# Nanobody edits at the surface of ribosomal protein bS6

The starting design is a nanobody modelled against bacterial small ribosomal subunit protein bS6, with its three binding loops (CDRs) on the target's strands and its framework reaching a neighbouring helix and loop. All structures here are predicted, and every verdict on binding is computed from their interfaces rather than measured.

Target sequence: MKQNLYETIIIIDPQLDQEKIEELVNKIQKIITDSGGSIRKVDQWGKKRMAYEIKKKQYGYYIYFFYESDGSVIDAIGKDFRLNEFILRDLTVKLDMKAVRQMEKGKIVDFRKFGRMNQNRMHRANA

Starting nanobody: QVQLQESGGGLVQAGGSLRLSCKASGILIILAYMTWYRQAPGKERELVALITGGVFSITVDSVKGRFTISRDNVQNTVYLEMNNLKPEDTAVYYCNAYDLETGESYWGQGTQVTVSS

Predicted starting complex, target first:
């Protein structure tokens, strides 16, 4: 089984109450584990001022997930994120360990190949 | 408009330390690959270190153990701690942000680091 390392960051409505936040965190963890993945770290980074407004909000609540999975997890979490109106942004990055090793040796790698997962899937509500 | 402002360069004796900063505006560094590069006179620009929005950081083998990249998400700032500096570390150091949402890349203007014997 080929396992990849992923980082997923979500920025959610800062006015969402803590119970709903915990429900969302638990749901995402379950999606990952039901997809055969394993969680390495979940951090609630909390409310942060954003460098620019998103949906007329200057603050967002940041949640970070670090996990291993095969590629099927990307579609699973993407479907869930598109249905959640409280998620302002989501971004998942695949950490390609072969590219990491090349960079350690001083090779410059084209990031456009590795860092663009889930960007277009954030806009489920587009009519 | 994305802007990256490097600071913290200067003249330092061999064996000394410097801390470079790269303050970003118009972009959330947590949603970017933040990278330090350097370019010495007459040489090609080379990778020094990278940090993701999460827990991953990479330093190239030639500076591993001496340089550390880190970030402060509240200040939207990336740092390069440089210890045990050597004359061959003399270069202009550049901050780069690769925006993972748009695929656009942005550069700072650079900060000079000079290490004397």
């Amino acid at each position: 089984m080929k396992q990849n390392l992923y980082e997923t960051i979500i920025i959610i409505d800062p006015q969402l109450d803590q119970e709903k936040i915990e429900e969302l965190v638990n749901k995402i963890q379950k999606i990952i584990t039901d997809s055969g993945g394993s969680i390495r770290k979940v951090d609630q980074w909390g409310k942060k001022r954003m460098a620019y407004e998103i949906k007329k909000k200057q603050y967002g609540y940041y949640i970070y997930f670090f996990y291993e999975s095969d590629g099927s997890v990307i579609d699973a979490i993407g479907k869930d994120f598109r249905l959640n109106e409280f998620i302002l942004r989501d971004l998942t990055v695949k950490l390609d360990m072969k590219a990491v090793r090349q960079m350690e040796k001083g090779k410059i790698v084209d990031f456009r190949k590795f860092g663009r997962m889930n960007q277009n899937r954030m806009h489920r509500a587009n009519a | 408009q994305v802007q990256l402002q490097e600071s913290g360069g200067g003249l330092v004796q061999a064996g000394g330390s410097l801390r470079l900063s790269c303050k970003a505006s118009g972009i959330l560094i947590i949603l970017a690959y933040m990278t330090w590069y350097r370019q010495a006179p007459g040489k090609e620009r080379e990778l020094v270190a990278l940090i993701t929005g999460g827990v991953f950081s990479i330093t190239v083998d030639s500076v591993k153990g001496r340089f550390t990249i880190s970030r402060d998400n509240v200040q939207n700032t990336v740092y390069l701690e440089m210890n045990n500096l050597k004359p061959e570390d003399t270069a202009v150091y550049y901050c780069n942000a690769y925006d993972l949402e748009t695929g656009e890349s942005y550069w700072g203007q650079g900060t000079q680091v000079t290490v004397s014997s």

Numbering is sequential along each chain and follows no antibody scheme. CDR1 lies against the target's Ile9, Trp45, Tyr62 and Leu91, CDR2 runs from its Glu7 to the helix bearing Met103, and CDR3 meets its Tyr52, Arg89 and Phe111. Each round edits the running best, initially the starting design.

## Round 1: G53D

Binder Gly53, in CDR2, only grazes the target's Ile9 and Trp45. The G53D variant looks, in the model, like a worse binder than the running best. Asp53 reaches Ile9 but sits near the target's Glu7, so charge repulsion may contribute, and binder Glu101 loses its salt bridge to target Arg89. The edit is dropped.

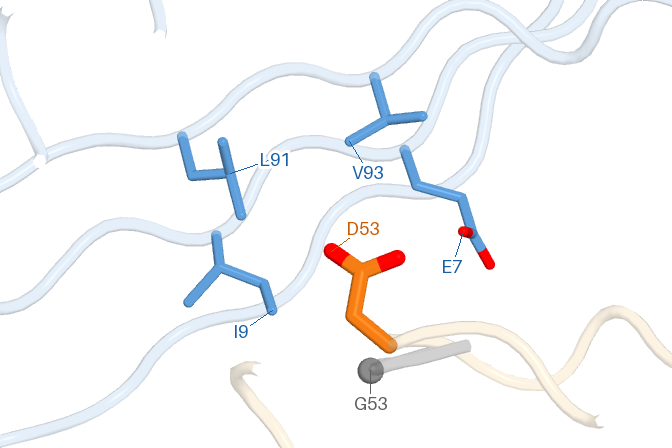
G53D beside target Glu7, Ile9, Leu91 and Val93, with the old side chain gray, the new one orange and target residues blue. Each close-up shows one of several predicted models, with close polar atoms joined by dashes; the text follows the consensus of the predictions, so the two can differ.

## Round 2: L31V+D99E+E101M+G103R

Binder Leu31, in CDR1, rests on target Leu91. In CDR3, Asp99 has no stable contact, Glu101 hydrogen-bonds to target Tyr52 and pairs with Arg89, and Gly103 brushes Arg112 and Arg116. Following these edits, the target is predicted to be bound far better.

Val31 now meets the target's Ile9 and Tyr62, and Met101 its Ile11, Tyr52 and Arg89, while Glu99 and Arg103 remain peripheral. Fuller nonpolar coverage of the strands is a plausible reason, although this round cannot credit any single edit. All four are carried forward.

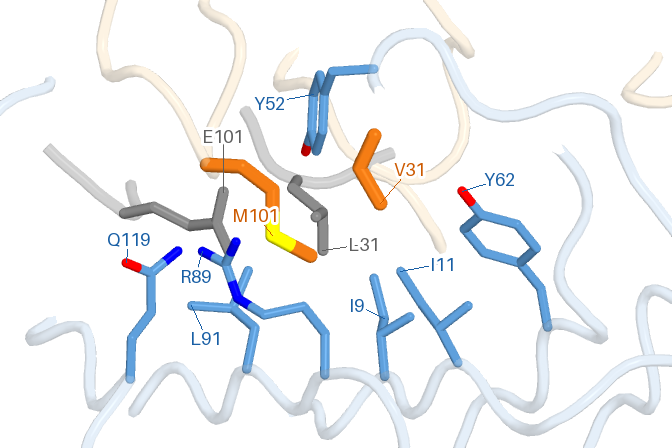
E101M and L31V among target Ile9, Ile11, Tyr52, Tyr62, Arg89 and Leu91.

## Round 3: T52N

Binder Thr52, in CDR2, touches target Glu7 and hydrogen-bonds to it. The binder carrying T52N shows a predicted gain in affinity. Asn52 keeps the bond, so its own contacts do not explain the gain. Adjustments elsewhere may, as binder Leu28, Phe56 and Met101 reach target Lys48, Phe114 and Leu91, respectively. T52N joins the running best.

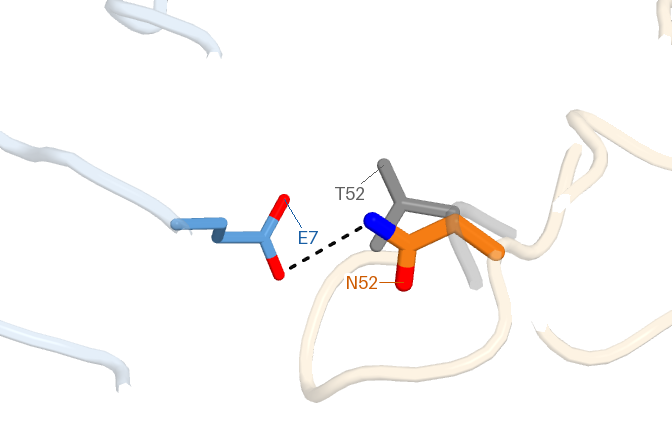
T52N next to target Glu7.

## Round 4: G53N

Binder Gly53 lies at the edge of target Trp45. For G53N, the prediction is a loss of affinity. Asn53 makes only glancing contact with the target's Glu7, Trp45 and Tyr64. Because neutral asparagine loses ground just as aspartate does, charge cannot be the whole explanation, and the loop may need glycine's small size or flexibility. Gly53 stays.

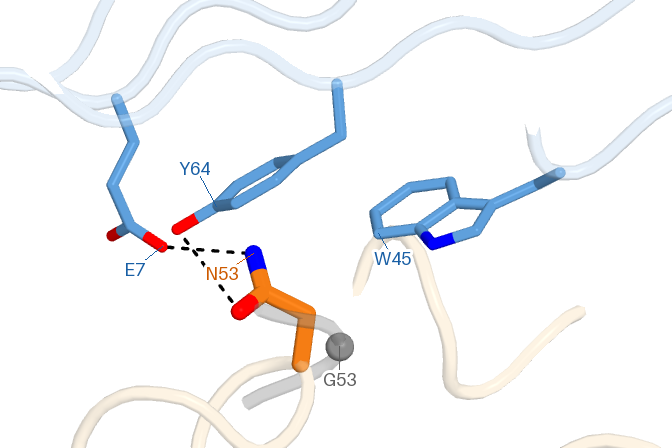
G53N near target Glu7, Trp45 and Tyr64.

## Round 5: M101E

Binder Met101 covers the target's Ile9, Ile11 and Leu91, and its backbone bonds to Gln119. Computationally, the binder carrying M101E binds unfavorably compared with the running best.

The restored glutamate regains the salt bridge to target Arg89 and hydrogen-bonds to Tyr62 and the Ala51 backbone, but it leaves the nonpolar patch. Covering that patch appears to be worth more than these polar bonds. The reversal isolates Met101 as a likely contributor in round 2, and it is retained.

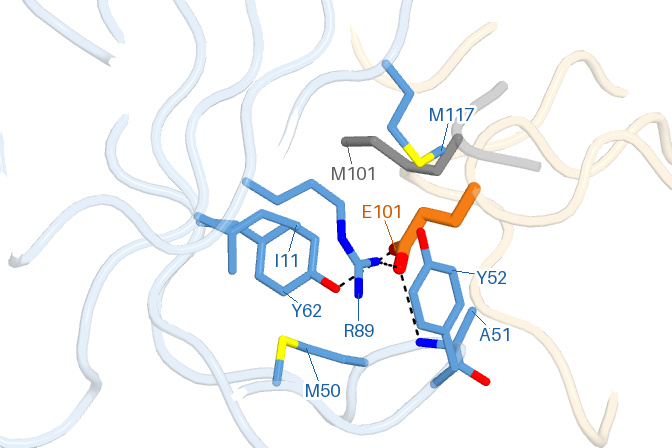
M101E with target Ile11, Ala51, Tyr52, Tyr62 and Arg89.

## Round 6: G26V+F56G+L100W+M101Q

Binder Gly26 skims target Ala51, Phe56 lies against Val100 and Phe114, Leu100 rests on Leu91, and Met101 occupies its nonpolar patch. The combined variant looks like a much worse binder in the model.

The whole nanobody shifts. Val26 meets target Ala51 and Trp100 reaches Val93, Phe114 and Gly115, but Gly56 makes almost no contact and Gln101 trades the patch for a hydrogen bond to Tyr52. Stripping two hydrophobic side chains may be costly, though the effects cannot be separated. None of the edits is kept.

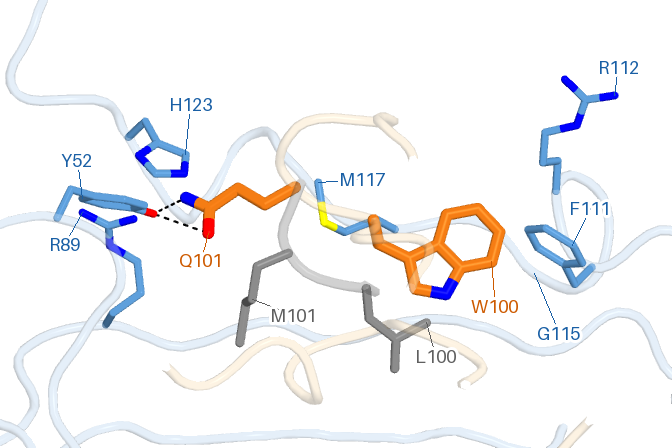
M101Q and L100W near target Tyr52, Arg89, Phe111, Gly115 and Met117.

## Round 7: F56W

Binder Phe56, in CDR2, contacts the target's Val100 and Phe114. Following F56W, the target is expected to be bound about as well as by the running best. Trp56 turns toward target Leu95 and hydrogen-bonds to Glu7, apparently exchanging one set of contacts for another of similar value. Phe56 remains.

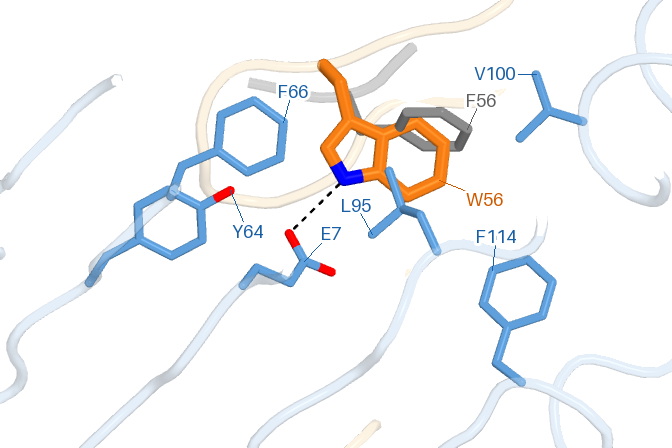
F56W among target Glu7, Leu95, Val100 and Phe114.

## Round 8: R103G

Binder Arg103 has only marginal contact with the target's Arg112 and Met117. The binder carrying R103G shows essentially no change in predicted affinity. Gly103 is equally peripheral, just brushing target Gln119, which suggests that the arginine added little in round 2. The running best is unchanged.

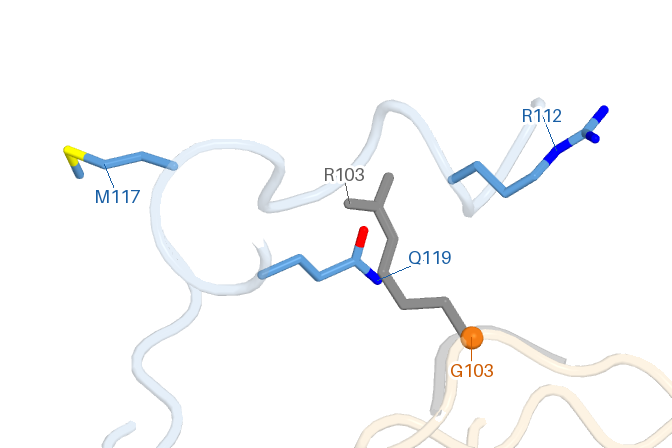
R103G near target Arg112, Met117 and Gln119.

## Round 9: Y33K

Binder Tyr33, in CDR1, sits against the target's Phe111 and Phe114. Y33K brings a predicted loss of affinity. Lys33 scarcely reaches Phe111 and loses Phe114. A flexible, charged chain is probably a poor substitute for a flat ring beside these aromatic residues, and Tyr33 is kept.

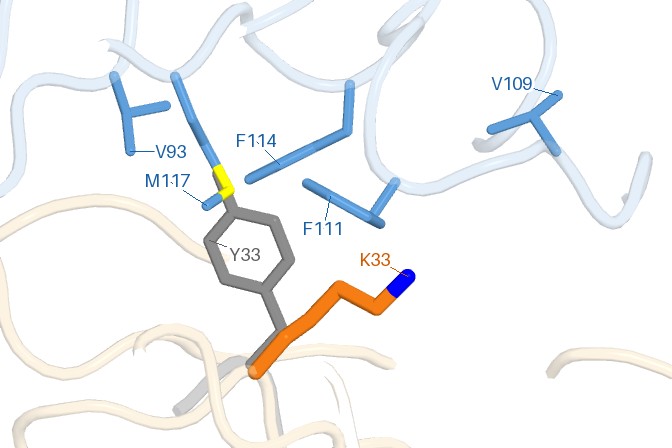
Y33K facing target Phe111, Phe114 and Met117.

## Round 10: F56L

Binder Phe56 still spans target Val100 and Phe114. Computationally, the binder carrying F56L binds favorably compared with the running best. Leu56 keeps only Phe114, while framework Asp61 settles against target Glu104. The smaller hydrophobic side chain may let the nanobody seat more comfortably, although the contacts alone do not establish this. F56L is carried forward.

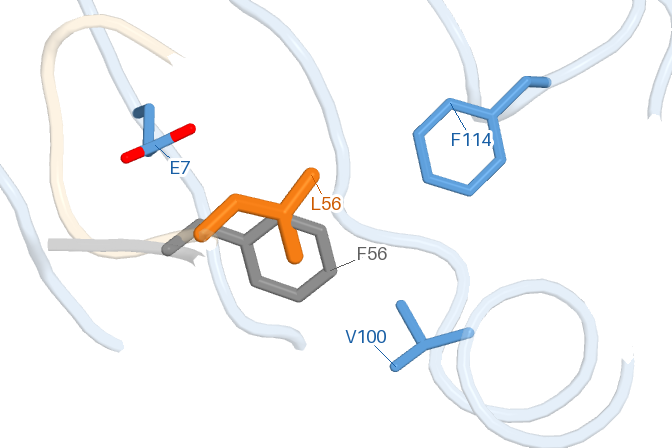
F56L with target Glu7, Val100 and Phe114.

## Round 11: V55G

Binder Val55, in CDR2, leans on target Phe66, and its backbone hydrogen-bonds to Glu7 and Tyr64. The V55G variant looks like a far worse binder in the model. Gly55 holds no lasting contact, and neighbouring Leu56 loses target Phe114. Even the backbone bonds disappear, suggesting that a side chain here helps hold the loop in position. The edit is discarded.

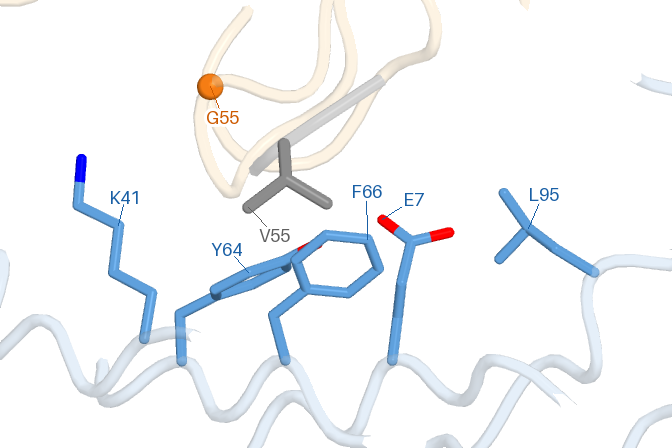
V55G beside target Glu7, Tyr64 and Phe66.

## Round 12: I30A+L50V+G54T+I58T

Binder Ile30 contacts target Trp45 and Lys48, Leu50 meets Phe111, Gly54 skirts Glu7, Trp45 and Tyr64, and Ile58 lies along the helix at Val100, Met103 and Glu104. Following these edits, the target is predicted to be bound much worse.

Ala30 retains only target Trp45, while Val50 and Thr58 touch only Met103. Thr54 hydrogen-bonds to Glu7 and Tyr64, but binder Val55 loses its backbone bonds to both. Reduced hydrophobic contact and a disturbed CDR2 could each contribute. The set is dropped.

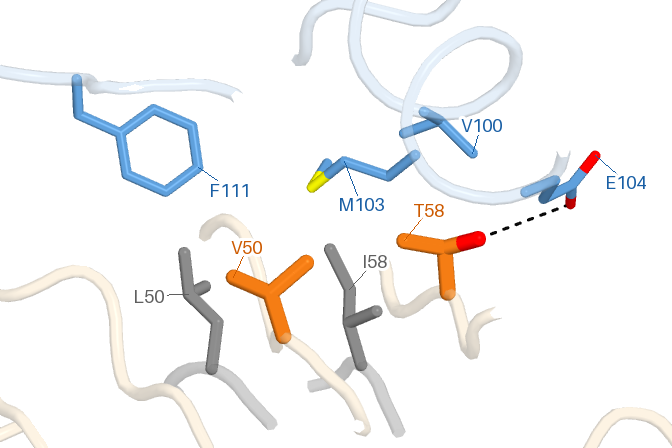
I58T and L50V with target Val100, Met103, Glu104 and Phe111.

## Round 13: V55Y

Binder Val55 again starts against target Phe66, with backbone bonds to Glu7 and Tyr64. The binder carrying V55Y shows about the same predicted affinity as the running best. Tyr55 preserves all of these and extends to the target's Leu95 and Met97. There seems to be room for a ring but no net benefit from it, so Val55 stays.

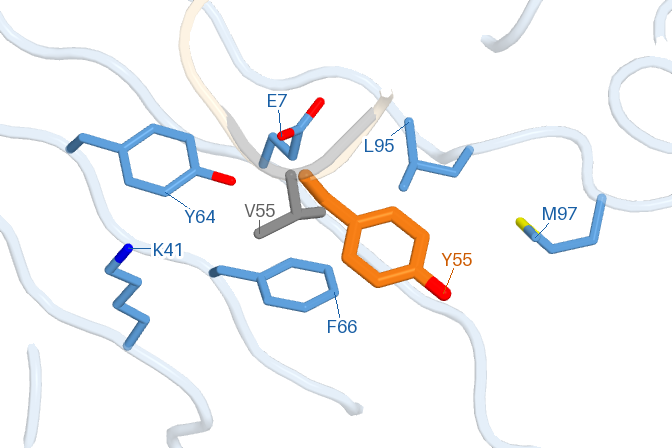
V55Y among target Glu7, Tyr64, Phe66, Leu95 and Met97.

## Round 14: G54R

Binder Gly54 passes lightly over the target's Glu7, Trp45 and Tyr64. For G54R, a large loss of affinity is predicted. Arg54 forms a salt bridge with target Glu7 and contacts Ile9, Trp45 and Tyr64, yet binder Val55 loses both backbone bonds, as it does alongside Thr54. A side chain here probably displaces the loop at a cost the new contacts cannot repay. Gly54 is retained.

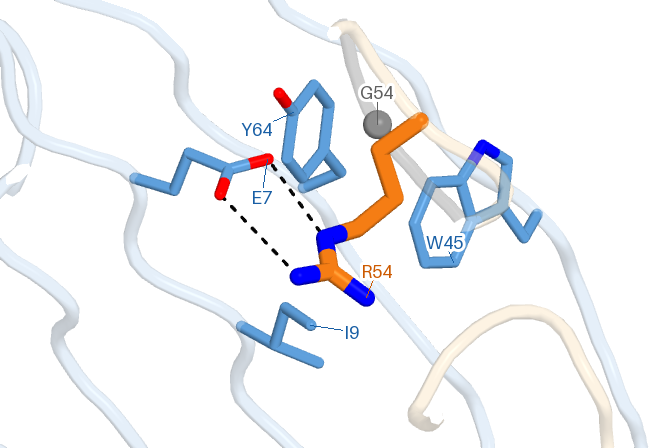
G54R against target Glu7, Ile9, Trp45 and Tyr64.

## Round 15: V55R

Binder Val55 joins the loop to the target's Glu7, Tyr64 and Phe66. Computationally, the binder carrying V55R binds unfavorably compared with the running best. Arg55 keeps those contacts but brings a positive charge close to target Lys41. Since bulky, neutral tyrosine is tolerated, repulsion is a likelier cause than size. The edit is not adopted.

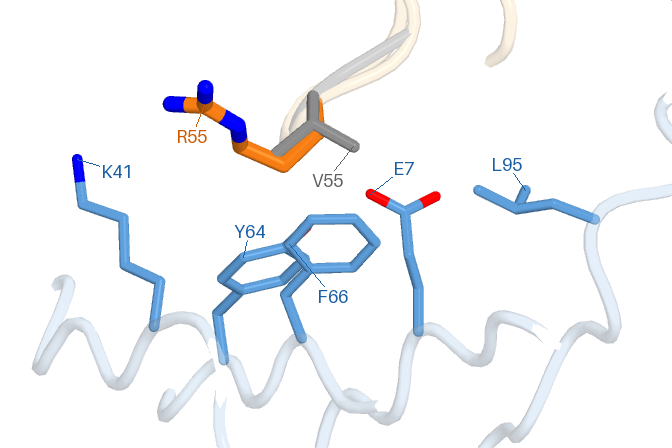
V55R near target Glu7, Lys41, Tyr64 and Phe66.

## What the target asks of a binder

The overall best is the round 10 design, carrying L31V+T52N+F56L+D99E+E101M+G103R. Its interface is modelled with confidence, and it is predicted to bind far better than the start.

Final nanobody: QVQLQESGGGLVQAGGSLRLSCKASGILIIVAYMTWYRQAPGKERELVALINGGVLSITVDSVKGRFTISRDNVQNTVYLEMNNLKPEDTAVYYCNAYELMTRESYWGQGTQVTVSS

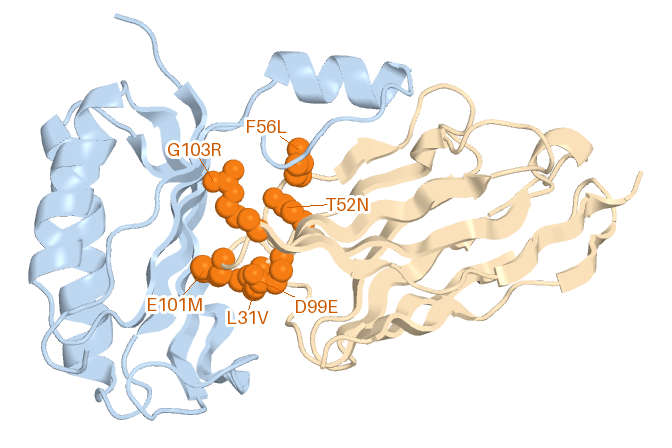
The final complex, with the target pale blue, the binder pale orange and side chains that differ from the start as orange spheres.

The predictions favor hydrophobic cover of the target's strands and aromatic loop. Binder position 101 suits methionine over target Ile9, Ile11 and Leu91, and position 33 suits tyrosine against Phe111 and Phe114. Position 56 does best with leucine beside Phe114. Binder Ile30, Val31, Leu50, Ile58 and Leu100 add further nonpolar contact, although none is tested alone.

Around target Glu7 and Tyr64, the predictions favor preserving the shape of CDR2, with asparagine at 52, glycines at 53 and 54, and an uncharged side chain such as valine or tyrosine at 55, whose backbone bonds to both target residues. They disfavor adding side chains at those glycines, removing the one at 55, placing a positive charge near target Lys41, and giving up hydrophobic contact or the loop's backbone bonds for a salt bridge.